# Shaping a minibinder against ribosomal protein bL21

The target is bacterial large ribosomal subunit protein bL21: MFAVIKTGGKQYRVAPDEVVTVGKIEAEAGQSVTLPVLMLGGDNPKAGAPLVDGASVTVEVVKHTRGDKVIAFKKRRRQNSRRKIGHRQDFTVVRVTSITGA

The starting binder has 77 residues: DEPLRRMPPEELSPDQLMDLMIAAYVEFAEYVGAGGSDLALKRRYFRRFLRYRREFRKNNPSKGVEFLYNFFLKYLQ

Computed backbone of the complex, before any changes:
Amino acid sequence: MFAVIKTGGKQYRVAPDEVVTVGKIEAEAGQSVTLPVLMLGGDNPKAGAPLVDGASVTVEVVKHTRGDKVIAFKKRRRQNSRRKIGHRQDFTVVRVTSITGA
Amino acid sequence: DEPLRRMPPEELSPDQLMDLMIAAYVEFAEYVGAGGSDLALKRRYFRRFLRYRREFRKNNPSKGVEFLYNFFLKYLQ
């Protein structure tokens, strides 16, 4: 069984007990957050238009982190003196504690 | 950006194909859920879904996202 959730303008395919890194969520570590469900997969699948009414995914915030995504690999290293390439993004690591179907 | 959308479908993994099929569905579902009715735009989302579905079905008989095909048909009127 899996769900597709939407948070931070992106969608994520998640399963029970999975640890997933998502865009920043405004909640403290240890808090639980309920996220809207776009679809449920598995044996009895459902698709929303866009949300599946009555379905939700509960996640627990594990920690907040920043991505080190943007040291551009081998791009003009000798001419890119002190400049870091790209912007750091804030992320939240969550654990999926439950998926509730409609 | 979505660099996977620039790759030939034949070079994508089953998980990547599945994620792209889901992404097309999500964009379509949000458009029709907001009251969108432009048939050309609806068909464009469906065409993107079908592009990945054709490749996915060649090597992956799984039915995990096949039900989405009927969702598109329901809302393409």

The site combines strand residues of the target, including Val4, Lys6, Arg13, Leu38 and Met39, with Phe2 and a loop that runs through Pro45 to Pro50. The binder's helix 2 lies across the strands and reaches the loop, while helix 4 rests against the loop and Met39. All structures and binding outcomes here are computed, and none has been measured.

## The loop and Met39

The first step alters the binder by Y25L and Y75F, and its predicted grip loosens sharply. Binder Tyr25 had hydrogen-bonded to the backbone of target Leu38 and Gly48 and leaned on Met39 and Ala47, whereas Tyr75 only grazed Ala49. The variant has no reliable pose. Losing the Tyr25 hydroxyl is a plausible cause, though the pair cannot be separated. The start remains the working design.

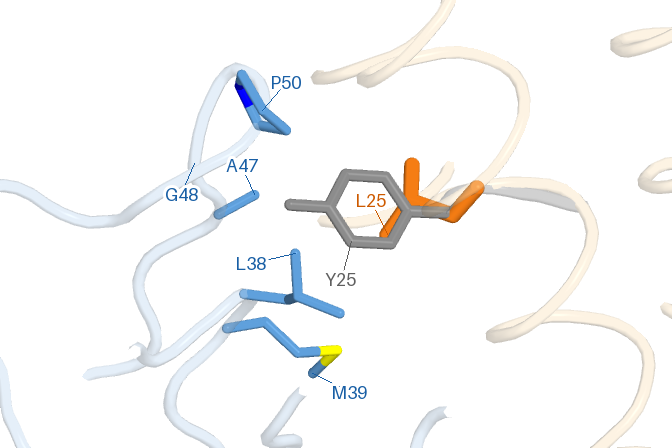
Y25L laid onto the earlier pose near Leu38 and Gly48, with the old side chain gray, the new one orange and target residues blue. Dashes in these pictures mark polar contacts in a single prediction; the text goes by what most predictions agree on, which may be fewer bonds.

Together, G64A and F67V help predicted binding. Gly64 had no lasting contact, but Ala64 sits against target Phe2 and Pro45. Val67 keeps Pro45 and Lys46 while giving up the phenyl ring's contacts with Met39 and Ala47. Binder Lys63 gains Pro45, although Met18 leaves Phe2 and Tyr25 leaves Met39. Shifting bulk along helix 4 may seat it better, and both changes enter the working design.

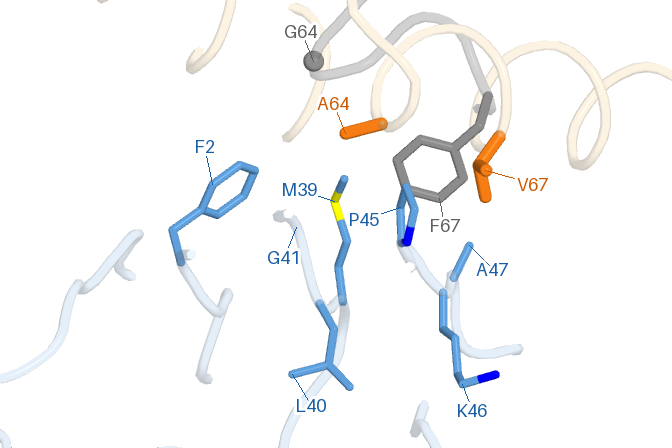
G64A and F67V beside target Phe2, Met39, Pro45 and Lys46.

## Around Arg13

For D19Y, the computed verdict is strongly detrimental. Asp19 formed a salt bridge with target Arg13, while the uncharged tyrosine merely brushes Gln11. Binder Asp15 also loses a backbone hydrogen bond to Arg13, and Met18 stops touching it. The charge pair seems to organize this whole corner, so Asp19 stays.

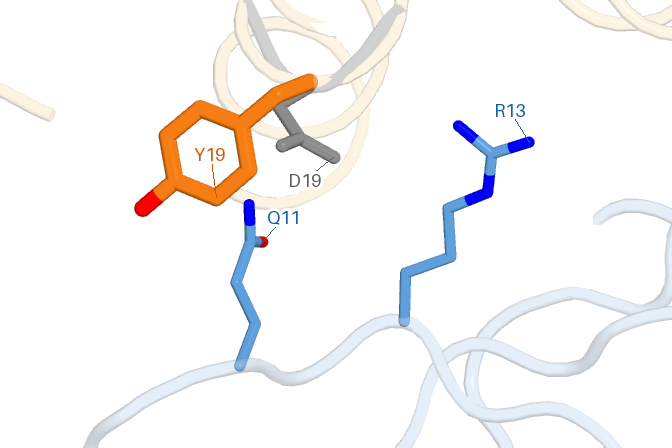
D19Y beside target Gln11 and Arg13.

With D15F and I22L, the modelled grip is much looser. Phe15 hardly reaches target Arg13, where aspartate supplied a salt bridge and a backbone hydrogen bond. Leu22 retains isoleucine's contact with Val4 and adds Arg13. The missing charge is the likelier culprit, but neither change is isolated and neither is kept.

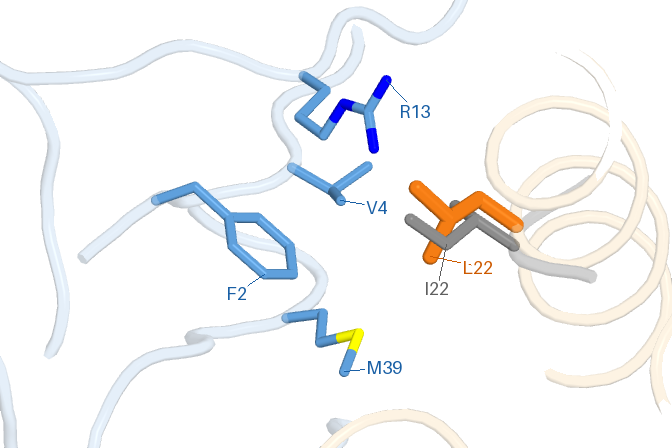
I22L among target Phe2, Val4, Arg13 and Met39.

## Helix 4 and the turn before it

The P61S change helps predicted binding and joins the working design. Neither proline nor serine holds a steady target contact from this binder loop, so contacts do not explain the gain. A more flexible turn might let helix 4 settle.

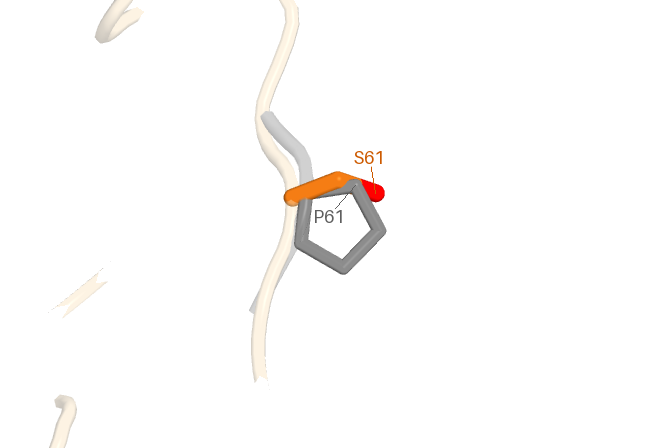
P61S, with no target residue close enough to be drawn.

The K63L and L68F variant is judged strongly detrimental in the prediction. Binder Lys63 had rested on target Pro45, and Leu68 on Met39, but now no dependable pose emerges. A phenyl ring may crowd Met39, or the lysine may be missed. Both changes are dropped.

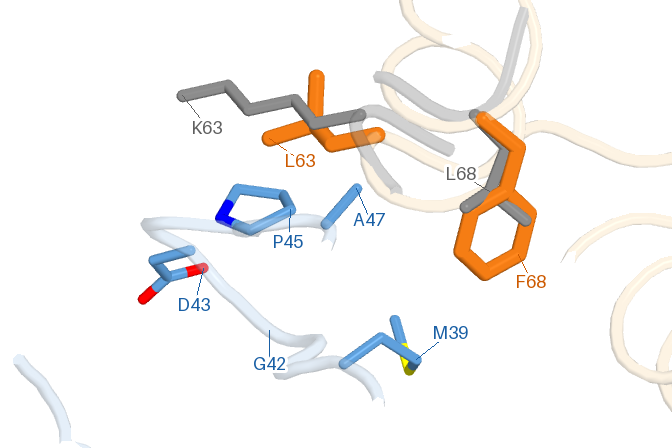
K63L and L68F near target Met39 and Pro45.

## Aromatic side chains along the loop

Altering the binder by D15Q and F71W greatly weakens its expected hold. Trp71 covers target Ala47, Gly48 and Ala49 as phenylalanine did, and even adds a hydrogen bond to the Gly48 backbone. Neutral Gln15, however, scarcely touches Arg13. Binder Met18, Ile22 and Glu30 also lose their packing against Arg13, Met39 and Pro50, respectively. One new hydrogen bond evidently does not rescue the pair, which is set aside.

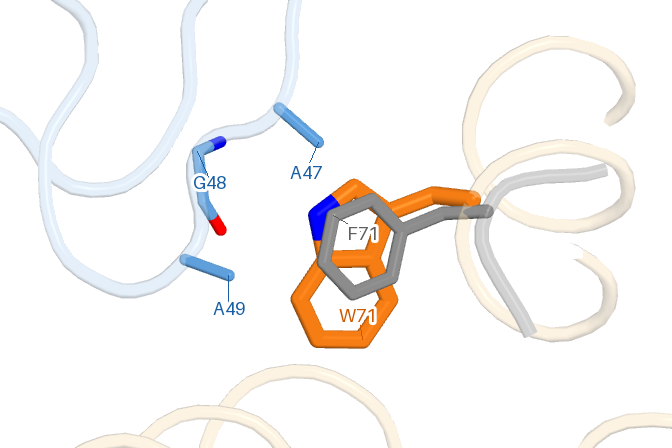
F71W against target Ala47, Gly48 and Ala49.

Y25S with V26F hurts predicted binding badly, and the working design stands. Serine is probably too short to reach the target backbone that Tyr25 bonded, and phenylalanine may overfill the spot where Val26 met target Leu38. With no trustworthy pose, both explanations remain guesses.

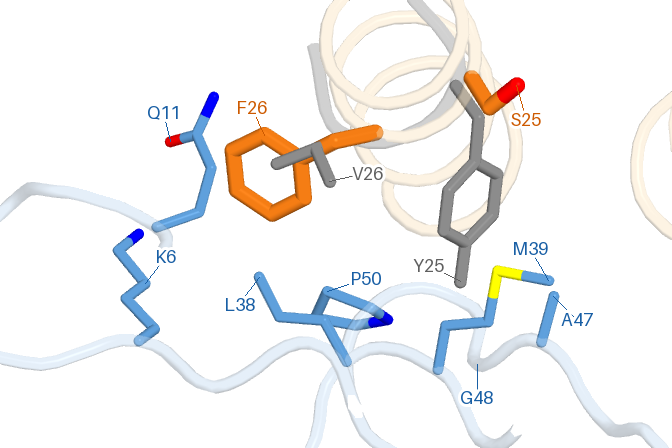
Y25S and V26F near target Leu38, Met39 and Gly48.

## Close quarters at Pro45 and Pro50

The verdict on A64I is a large predicted loss. Isoleucine keeps alanine's contacts with target Phe2 and Pro45 and adds Gly41, while binder Tyr75 gains Ala49. Yet Val67 leaves Lys46, Met18 leaves Arg13, and Asp15 loses its backbone hydrogen bond there. A bulky side chain that branches close to the helix may lever the binder out of position. Ala64 is retained.

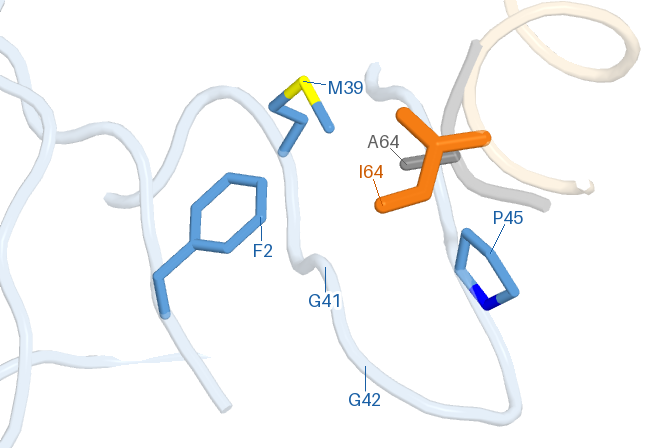
A64I among target Phe2, Gly41 and Pro45.

P3R and G33A tighten the modelled grip, and both go into the working design. Gly33 only skimmed target Ala49 and Pro50, whereas the alanine methyl nestles against Pro50. Alanine also generally stabilizes a helix better than glycine. Position 3, in helix 1, makes no steady contact before or after, although it cannot be denied a share of the credit.

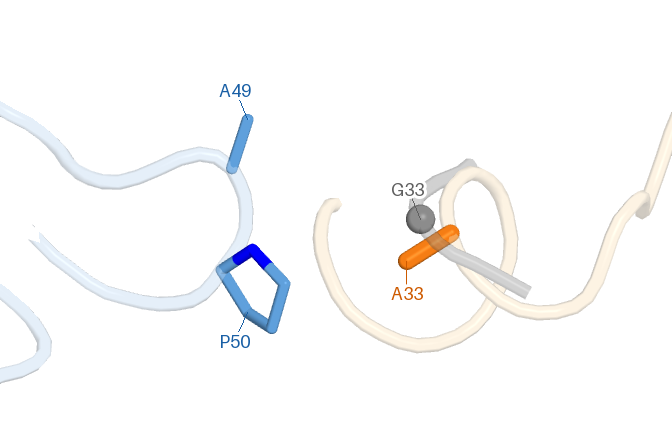
G33A beside target Ala49 and Pro50.

## The strand face and outlying helix 1

Combining D15N and L68Q hurts predicted binding severely, so neither is adopted. Asparagine resembles aspartate without the charge, and it barely reaches target Arg13. Gln68 still touches Met39, but puts a polar group beside a greasy one. Contacts reshuffle: binder Met18 trades Arg13 for Phe2, Val67 trades Lys46 for Ala47, and Tyr25 gains Met39 as Ile22 loses it. Either change could be responsible.

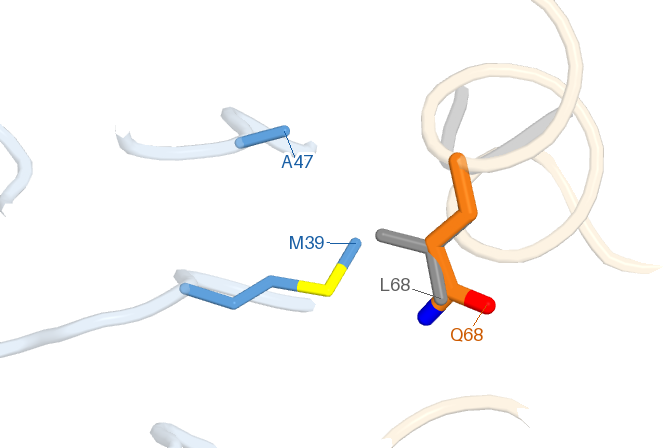
L68Q near target Met39 and Ala47.

R3K comes out as inconsequential for computed binding. Both side chains are positive and neither steadily touches the target. Binder Ile22 picks up target Phe2 with no clear benefit, and Arg3 stays.

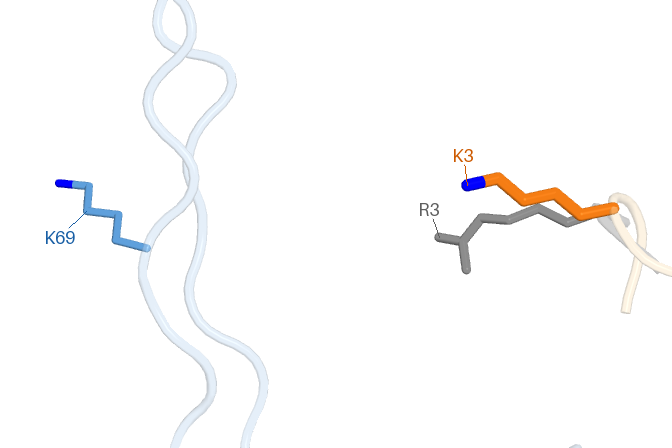
R3K with target Lys69 nearby.

When the binder takes R3E and I22W, its predicted hold becomes far weaker and no convincing pose remains. Ile22 had fitted against target Val4 and Met39, where an indole ring may simply be too large. The charge reversal at position 3 could also contribute. The working design is unchanged.

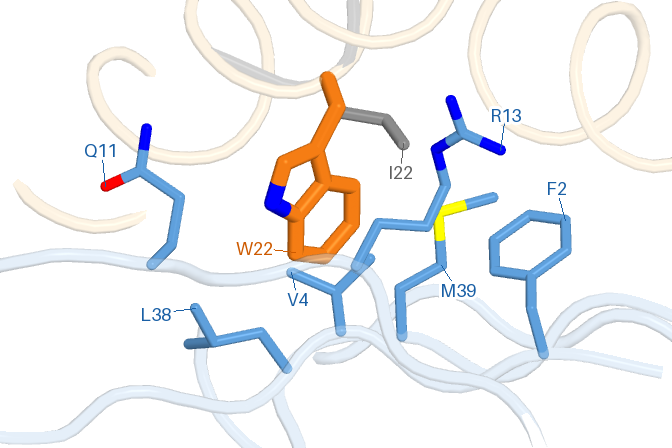
I22W laid onto the earlier pose, near target Val4, Arg13 and Met39.

## Polar contacts with the target backbone

The S61E and A64D pair is about neutral for predicted binding and is not carried forward. Glu61, like serine, makes no steady contact. Asp64 keeps target Phe2, exchanges Pro45 for Met39 and Gly41, and hydrogen-bonds to the Gly42 backbone. Binder Ile22 gains Phe2 as Val67 loses Lys46. The new bond may offset the cost of tucking in a charge, so position 64 appears to have some room for the right shape.

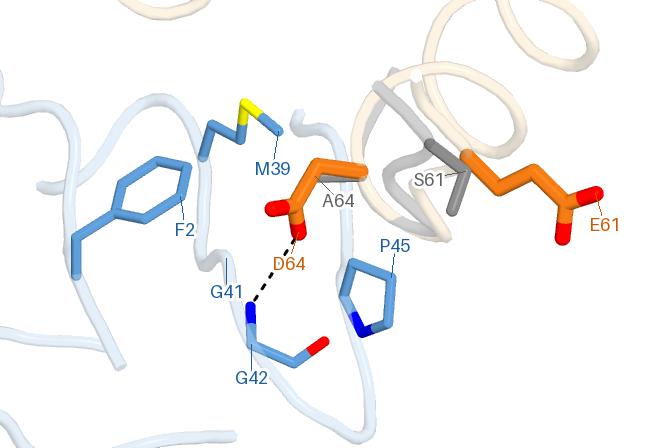
S61E and A64D, with target Phe2, Met39, Gly41, Gly42 and Pro45.

For Y25M, the modelled verdict is heavily detrimental, and tyrosine stays. Methionine keeps target Ala47 and adds Met39, but cannot make the hydrogen bonds to Leu38 and Gly48. Binder Glu30 loses packing against Lys6 and Ala64 leaves Phe2, though Ile22 gains it. This lone change suggests that greasy contact cannot replace a ring carrying a well-placed hydroxyl.

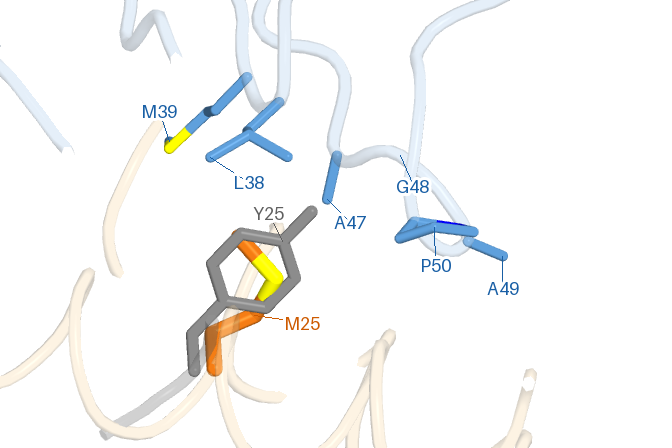
Y25M among target Leu38, Met39, Ala47 and Gly48.

Altered by F71N, the binder keeps roughly the same predicted grip. Asparagine trades the ring's packing along target Ala47 to Ala49 for a hydrogen bond to the Ala47 backbone. Binder Ile22 gains Phe2 and Tyr75 gains Ala49, while Tyr25 loses its bond to Leu38 and Glu30 its packing on Lys6. These shifts apparently balance, and Phe71 remains.

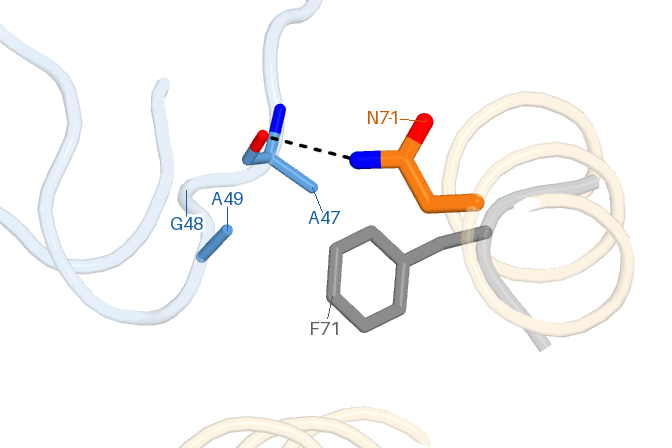
F71N beside target Ala47, Gly48 and Ala49.

## What the site favors

The best design carries P3R, G33A, P61S, G64A and F67V. It is predicted to bind far better than the start, with a confidently modelled interface.

Its sequence is: DERLRRMPPEELSPDQLMDLMIAAYVEFAEYVAAGGSDLALKRRYFRRFLRYRREFRKNNSSKAVEVLYNFFLKYLQ

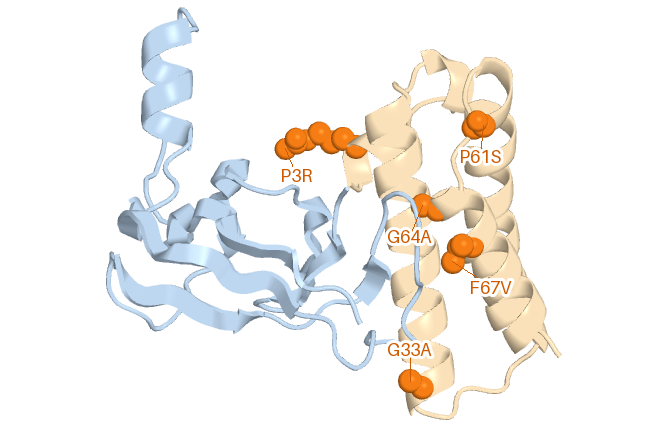
The final complex, with the target pale blue, the binder pale orange and side chains that differ from the start as orange spheres.

The predictions favor two anchors on binder helix 2. One is Tyr25, hydrogen-bonded to the target backbone at Leu38 and Gly48. The other is the acidic pair Asp15 and Asp19, which engages target Arg13 alongside binder Met18. Every variant replacing one of the tyrosine or the two aspartates fares much worse, although Asp15 is only ever changed in company. Binder Glu30 adds a salt bridge to target Lys6, but is never varied.

Around these anchors, the models favor modest hydrophobic side chains: Ile22, Val26 and Leu68 against the target's Val4, Leu38 and Met39 patch, and Ala33, Ala64 and Val67 against Pro50 and Pro45. Polar residues that bond to the target backbone appear tolerable at binder positions 64 and 71, and serine is preferred to proline at 61.

The predictions argue against removing the charges facing Arg13, replacing Tyr25 or putting isoleucine at 64. Large aromatics at 22, 26 and 68 also look risky, though that evidence comes only from paired changes.